Substitutions in a minibinder against sperm-associated antigen 1-like

The target is sperm-associated antigen 1-like, from Euteleostomi.

Target sequence: MDATALTEREKVLVASREKDKGNEAFKANDYEEAVLYYTRSLSVLPTVAGYNNRAQSEIKLQHWHNALNDCQKVLEMEPDNMKALLRRATVLEQQGNYQNAAEDLRNVLQTEPQNITATV

Starting binder sequence: MSKSKSKSKKKLSKSEKEPKLKRLAKKVPKFLKFFDKNKPSEEIIEKILRALINAIEEVLDDGSVD

Here is the predicted structure of the unmutated complex.
Amino acid sequence: MDATALTEREKVLVASREKDKGNEAFKANDYEEAVLYYTRSLSVLPTVAGYNNRAQSEIKLQHWHNALNDCQKVLEMEPDNMKALLRRATVLEQQGNYQNAAEDLRNVLQTEPQNITATV
Amino acid sequence: MSKSKSKSKKKLSKSEKEPKLKRLAKKVPKFLKFFDKNKPSEEIIEKILRALINAIEEVLDDGSVD
């Protein structure tokens, strides 16, 4: 795919539109459709929100491996991202990796309260 | 009379979130100590860990999409 022909403004607008379509599908509990739209959004512009939203959708589908991969993408971009840490803890708990799940929860709870309220 | 259900999810203010987060922050190390000291069954570990995850999700208003 050759998205390099788009301006940065155009990439932001297209990715945002596709993410909004994913959000609509997610709210309608159409999680496979949500994954499709988030994937389109990410192909235009890799974003923390896109990966986090796709991870949550994959969790709803019980696609644990895909969810884990998306959480790891977020954490490569933002190592202290609370949503990704919490979602990775969810996936790790489902996989029986209880100690690493608890470690992710500890890291979520060590984030400064001001950052938590600003993120939500 | 029936009502259509709208979103009724609670939204916590910063002043409500901070005390809850502090209490949860104490519970995770207690869980790890309990896990290490008592070697509880997998079923018990799963229940406690799931409860912690759910409680943290509620405080962070997580489970939606951005």
């Amino acid at each position: 795919m050759d998205a390099t022909a788009l301006t940065e403004r155009e990439k932001v607008l297209v990715a945002s539109r596709e993410k909004d379509k994913g959000n609509e599908a997610f709210k309608a509990n159409d999680y496979e459709e949500a994954v499709l739209y988030y994937t389109r959004s990410l192909s235009v512009l890799p974003t923390v929100a896109g990966y986090n939203n796709r991870a949550q959708s994959e969790i709803k589908l019980q696609h644990w491996h895909n969810a884990l991969n998306d959480c790891q993408k977020v954490l490569e971009m933002e190592p202290d991202n609370m949503k990704a840490l919490l979602r990775r803890a969810t996936v790790l708990e489902q996989q029986g990796n209880y100690q690493n799940a608890a470690e992710d929860l500890r890291n979520v709870l060590q984030t400064e309260p001001q950052n938590i309220t600003a993120t939500v | 009379m029936s009502k259509s259900k709208s979103k009724s999810k609670k939204k916590l203010s910063k002043s409500e979130k901070e005390p809850k987060l502090k209490r949860l922050a104490k519970k995770v190390p207690k869980f790890l100590k309990f896990f290490d000291k008592n070697k509880p069954s997998e079923e018990i570990i799963e229940k406690i860990l799931r409860a912690l995850i759910n409680a943290i999700e509620e405080v962070l208003d997580d489970g939606s999409v951005d």

All structures and effects here are computed, with each effect drawn from a comparison of predicted interfaces rather than from measurement.

Trial 1 applies L21V/E42D to the starting binder, the first template. Leu21 in helix 1 rests against target Ile116, and Glu42 in helix 2 hydrogen-bonds to target Tyr98. Binding under L21V/E42D is predicted to be preserved, and the template stays. Val21 only grazes the target, while Asp42 touches Tyr98 without the hydrogen bond. Neither original contact seems essential, although shifts elsewhere may compensate.

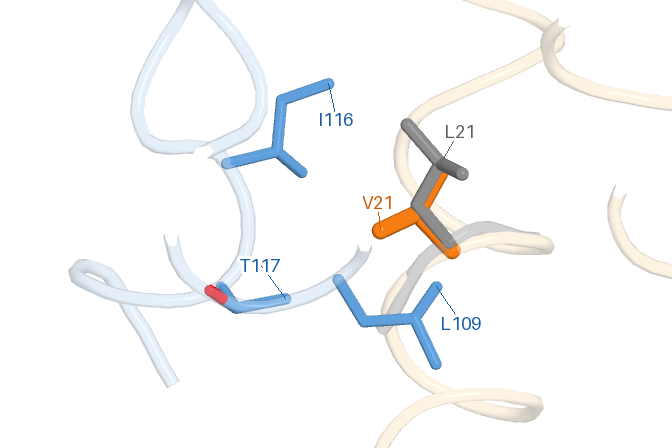
L21V beside target Leu109, Ile116 and Thr117, with the old side chain gray, the new one orange and the target's residues blue. Dashes in these pictures mark polar contacts in a single prediction; some don't hold up in repeat predictions, and the text doesn't count them.

Trial 2 is L24N/L49F. Binder Leu24 touches target Leu109, and Leu49 in helix 2 nestles among target Glu93, Tyr98 and Ala102. As a result of the pair, much of the predicted affinity is lost, and both are discarded. The variant cannot be placed reliably on the target. Asparagine may be too polar for a leucine contact, or phenylalanine too bulky for its niche; the trial cannot separate the two.

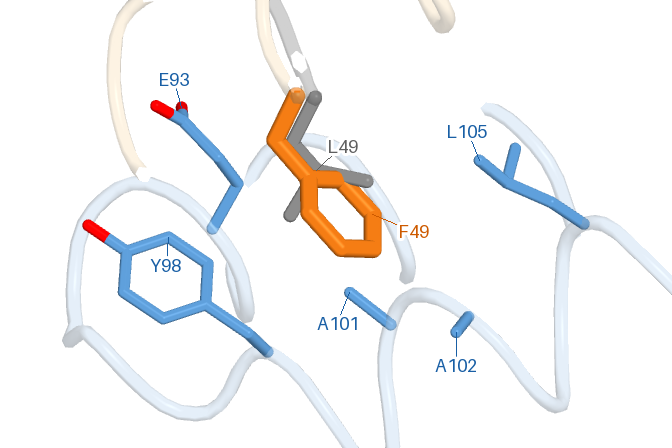
L49F among target Glu93, Tyr98, Ala102 and Leu105.

Trial 3 is K17I/I56R. Lys17 in helix 1 skims target Thr117 and Val120, while Ile56 in helix 2 meets target Leu86, Leu105 and Leu109. Think of this pair as a large downgrade to predicted binding; the template is unchanged. No dependable binding geometry emerges. Arg56 is the likelier cause, since burying a charge among leucines strips away its water without supplying a polar partner.

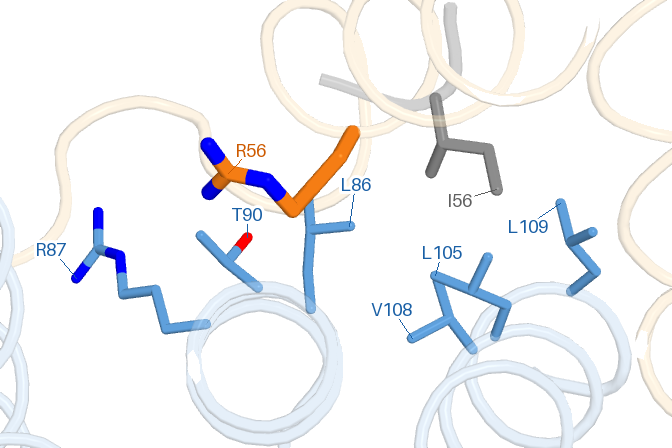
I56R, with the variant laid onto the earlier design's pose, near target Leu86, Leu105 and Leu109.

Trial 4 is L32I/S64G. Leu32 in helix 1 touches target Ala102, and Ser64 in the binder's C-terminal loop makes a backbone hydrogen bond to target Arg87. For this variant, the computed strength of binding grows, and it becomes the template. Ile32 reaches target Arg106 as well as Ala102. Gly64 keeps the backbone bond, and its neighbor Gly63 gains one to target Gln56. Either a better fit at position 32 or a more pliable loop could be responsible.

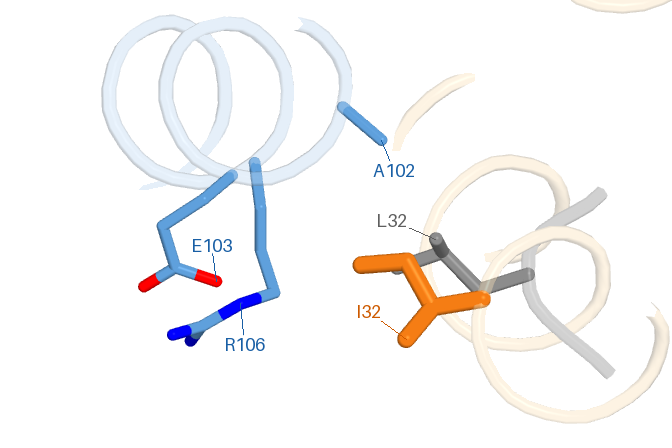
L32I beside target Ala102, Glu103 and Arg106.

Trial 5 is E18I/D62A. In the template, neither Glu18 in helix 1 nor Asp62 in the loop holds a steady contact with the target. Per the model, the pair probably boosts affinity, and both substitutions are carried forward. Ile18 settles against target Ile116, while Ala62 touches target Lys83 and bonds through its backbone to Arg87. Trading idle charges for nonpolar contacts plausibly helps, though the share of each is unknown.

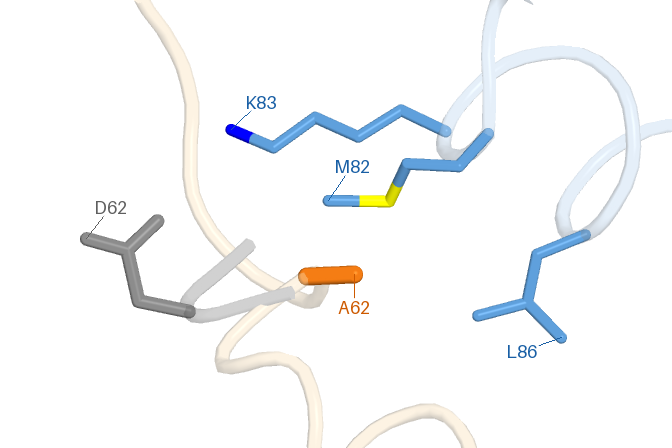
D62A, with the old binder laid onto the new pose, near target Met82, Lys83 and Leu86.

Trial 6 is E42K/I56K. Binder Glu42 lies against target Tyr98, and Ile56 still occupies the target's leucine patch. Following these substitutions, predicted binding is sharply reduced, so neither is kept. The model finds no convincing placement for the binder. The echo of I56R suggests that position 56 rejects a positive charge, although the charge reversal at 42 may contribute.

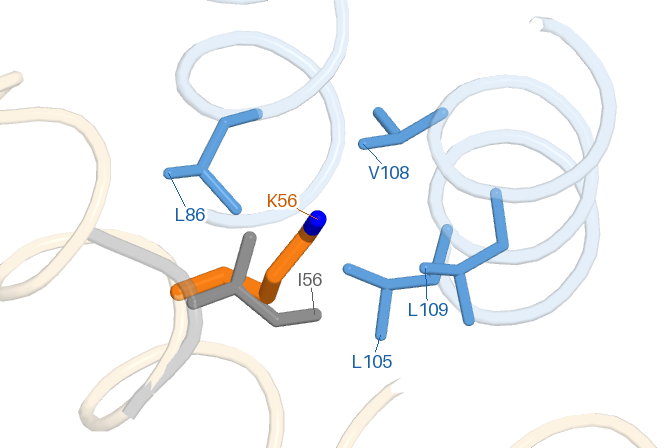
I56K among target Leu86, Leu105, Val108 and Leu109.

Trial 7 is P29D/I45T. Pro29 in helix 1 has no lasting target contact, and Ile45 in helix 2 leans on target Tyr98. Modelled binding under P29D/I45T is improved, making this the new template. Thr45 retains the tyrosine contact, and Asp29 just brushes target Arg106. Binder Leu21 and Ala25 now reach target Leu109, with Leu21 also meeting Pro113. Proline lacks the backbone hydrogen a helix needs, so removing it may let helix 1 seat better, but neither substitution is tested alone.

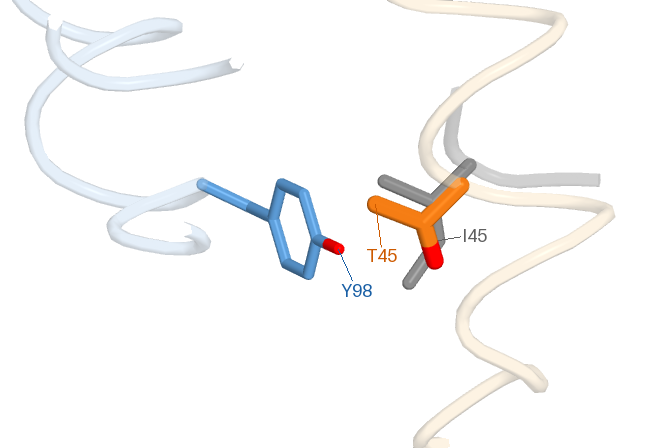
I45T beside target Tyr98.

Trial 8 is L49A/G63N. Binder Leu49 fills the space among target Glu93, Tyr98 and Ala102, and Gly63 bonds through its backbone to target Gln56. Predicted affinity is largely lost as a result, and the template stands. Asn63 keeps the backbone bond, but Ala49 hardly reaches the target, and several helix 1 contacts disappear. A lone methyl group probably leaves a cavity where leucine fitted.

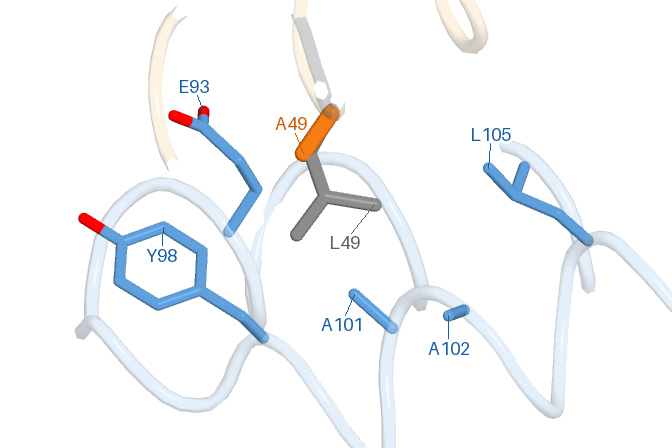
L49A among target Glu93, Tyr98, Ala102 and Leu105.

Trial 9 is A25S/E46R. Binder Ala25 touches target Leu109. Glu46 in helix 2 hydrogen-bonds to target Tyr98 but sits near the like charge of target Glu93. Think of this pair as neutral for predicted binding; it is not adopted. Ser25 keeps its contact, while Arg46 forms a salt bridge with Glu93, still bonds to Tyr98 and reaches the backbone of target Gln94. Those attractive contacts bring no net gain, unless the serine masks one.

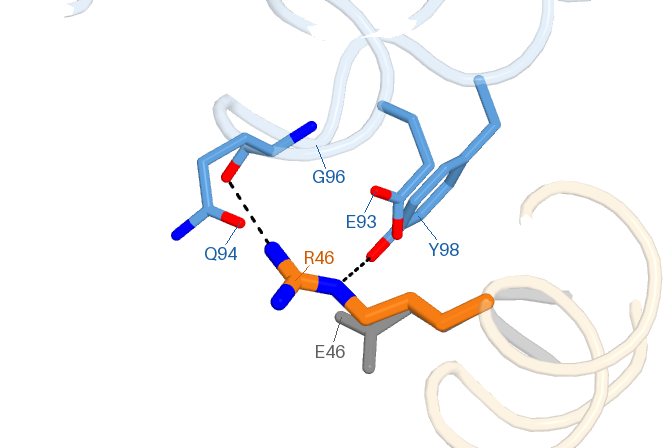
E46R near target Glu93, Gln94 and Tyr98.

Trial 10 is K20A/E46R, pairing the same change beside target Glu93 with one at Lys20, a helix 1 residue without a steady target partner. For this variant, the computed strength of binding persists, and the template remains. Ala20 is equally uninvolved, and Arg46 again forms its salt bridge. Masking now seems less likely. Water competes for charged groups at a protein surface, which may explain why the bridge adds so little.

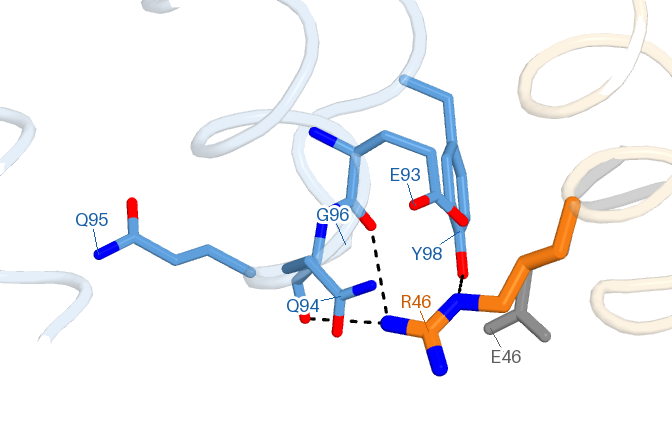
E46R beside target Glu93, Gln94, Gln95 and Tyr98.

Trial 11 is K14P/E57T. Lys14 in helix 1 touches target Ile116 and bonds to the backbone of Thr119, while Glu57 in helix 2 skirts target Gln56 and Leu86. Per the model, the pair probably does not alter affinity, and it is set aside. Pro14 keeps the Ile116 contact without the hydrogen bond, and Thr57 stays marginal. Proline may be tolerated because position 14 lies near the start of its helix.

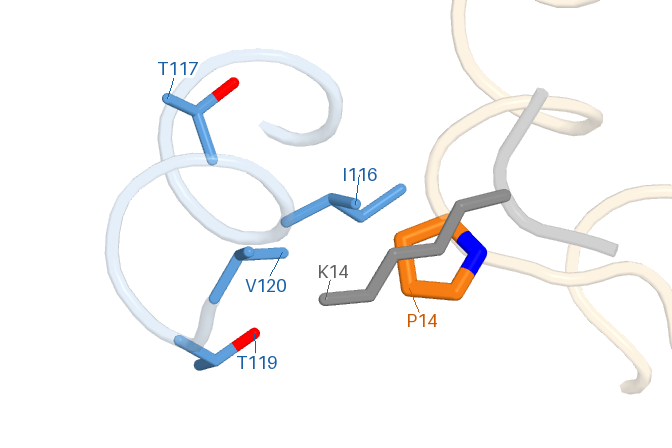
K14P near target Ile116, Thr117, Thr119 and Val120.

Trial 12 is I18V/F35M, both in helix 1. Ile18 contacts target Ile116, and Phe35 contacts target Tyr98. Following the change, predicted binding is essentially unaltered, as is the template. Val18 keeps its partner, and Met35 touches target Gln99 as well as Tyr98. Both sites appear to accept nonpolar side chains of another shape.

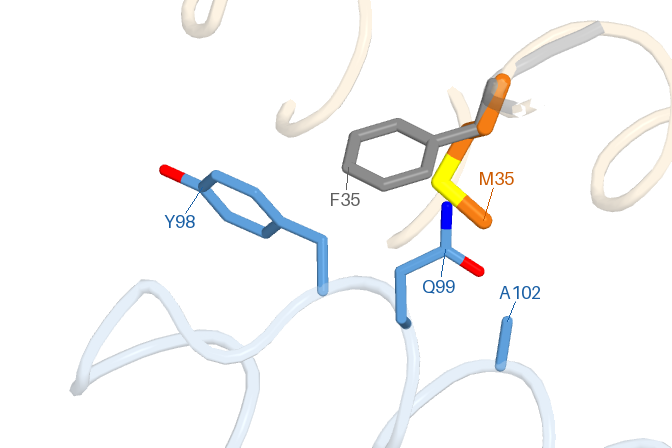
F35M beside target Tyr98, Gln99 and Ala102.

Trial 13 is S6T/D36E. Ser6, in the binder's N-terminal loop, has no stable target contact, and Asp36 in helix 1 scarcely meets target Gln99. Binding under S6T/D36E is expected to be preserved, and the template is retained. Thr6 remains free, while the longer Glu36 hydrogen-bonds to Gln99. That bond probably does little more than replace one with water.

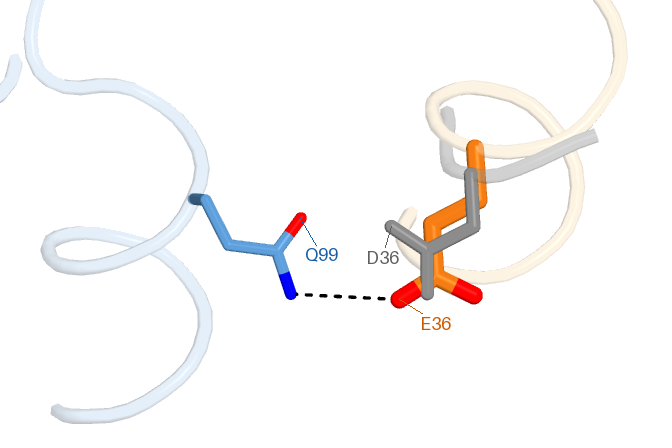
D36E beside target Gln99.

Trial 14 is F31H/V65I. Phe31 in helix 1 covers target Ala102, and Val65 in the loop sits against target Asn23, Phe26 and Asn53. As a result of the pair, predicted affinity is lost, and both are dropped. Ile65 keeps the valine's partners, but His31 has no steady contact, and binder Phe35 leaves target Tyr98. The smaller, more polar histidine is therefore the likelier cause.

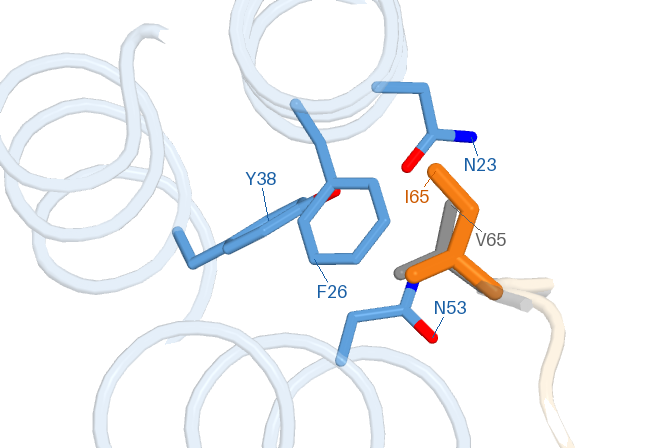
V65I among target Asn23, Phe26, Tyr38 and Asn53.

Trial 15 is K14P/L49A, changing the binder's lysine beside target Ile116 and Thr119 and its leucine among target Glu93, Tyr98 and Ala102. Think of it as a severe downgrade to modelled binding, which leaves the template in place. Pro14 shifts to target Val120, Ala49 again falls short of its neighbors, and binder Glu46 loses its bond to Tyr98. Because K14P is tolerated in trial 11, the evidence points strongly to the missing leucine.

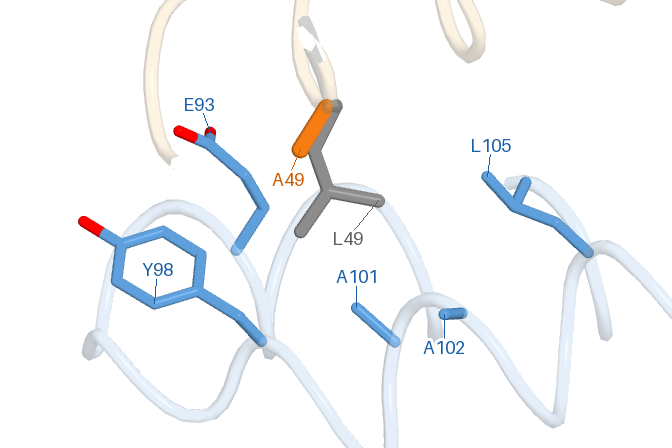
L49A near target Glu93, Tyr98, Ala101, Ala102 and Leu105.

Trial 16 is L21E/F35K. Binder Leu21 lies against target Leu109 and Pro113, and Phe35 against target Tyr98. For this variant, the predicted strength of binding shrinks, and it is not kept. The binder shifts, and its residues 14, 17 and 18 all leave target Ile116. Glu21 moves to target Thr117 and Val120, while Lys35 bonds to target Gln99 but nears the like charge of Arg106. Since valine at 21 and methionine at 35 are tolerated, charge at one or both sites is the probable fault.

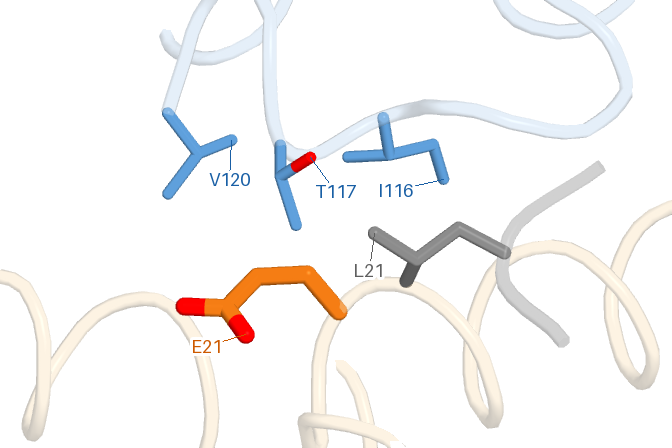
L21E, with the old binder laid onto the new pose, near target Ile116, Thr117 and Val120.

Trial 17 is D36H/V65L. Binder Asp36 lies at the fringe of target Gln99, and Val65 contacts target Asn23, Phe26 and Asn53. Per the model, affinity probably does not change, so the template holds. His36 touches and hydrogen-bonds to Gln99, and Leu65 keeps the valine's partners. This apparent room for a larger side chain at 65 further implicates F31H in trial 14.

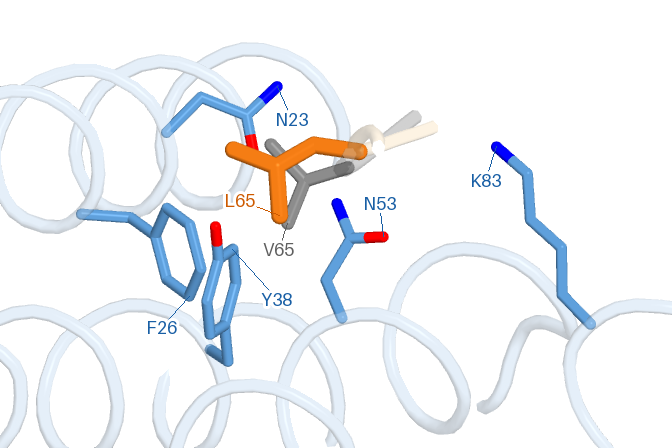
V65L among target Asn23, Phe26, Tyr38, Asn53 and Lys83.

Trial 18 is K14P/I56V. Binder Lys14 meets target Ile116 and Thr119, and Ile56 meets target Leu86, Leu105 and Leu109. Following these substitutions, computed binding is about the same, and neither is adopted. Pro14 stays on Ile116, and Val56 reaches the same leucines as isoleucine. Set beside the arginine and lysine variants, this suggests that nonpolar character matters more here than exact size.

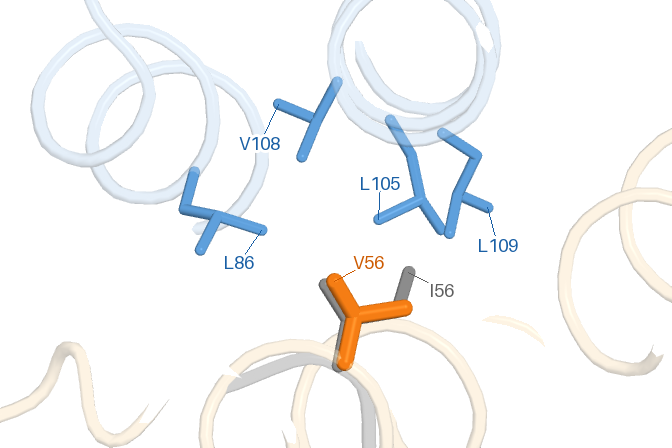
I56V among target Leu86, Leu105, Val108 and Leu109.

The best design overall comes from trial 7 and carries E18I/P29D/L32I/I45T/D62A/S64G. It is predicted to bind far better than the starting binder, with a confidently modelled interface.

Final binder sequence: MSKSKSKSKKKLSKSEKIPKLKRLAKKVDKFIKFFDKNKPSEEITEKILRALINAIEEVLDAGGVD

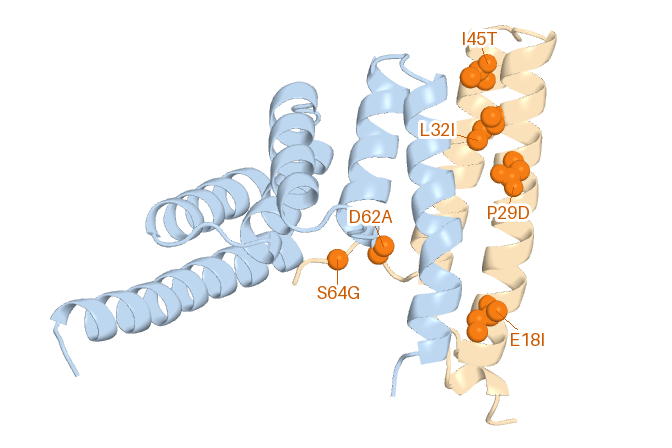
The final complex, with the target pale blue, the binder pale orange and the side chains that differ from the start as orange spheres.

The predictions favor a binder whose helices lay a nonpolar face along the target. The clearest preferences are leucine at binder position 49, against target Tyr98 and Ala102, and isoleucine or valine at 56, against target Leu86, Leu105 and Leu109. Helix 1 extends this surface with nonpolar residues at 18, 21, 24, 28, 31, 32 and 35, covering the target from Ile116 back to Tyr98. The favored C-terminal loop has small residues at 62 and 64 whose backbones bond to target Arg87, and an aliphatic side chain at 65 against target Phe26. The salt bridges from binder Arg50 to target Glu93 and from Asp66 to target Lys83 are present in the best design but untested.

Extra polar contacts from binder positions 36 and 46 bring no predicted gain. The predictions argue most strongly against alanine at 49 and a positive charge at 56. On evidence from paired substitutions, they also disfavor phenylalanine at 49, polar residues at 24 and 31, charges at 21 and 35, and possibly proline in the middle of helix 1.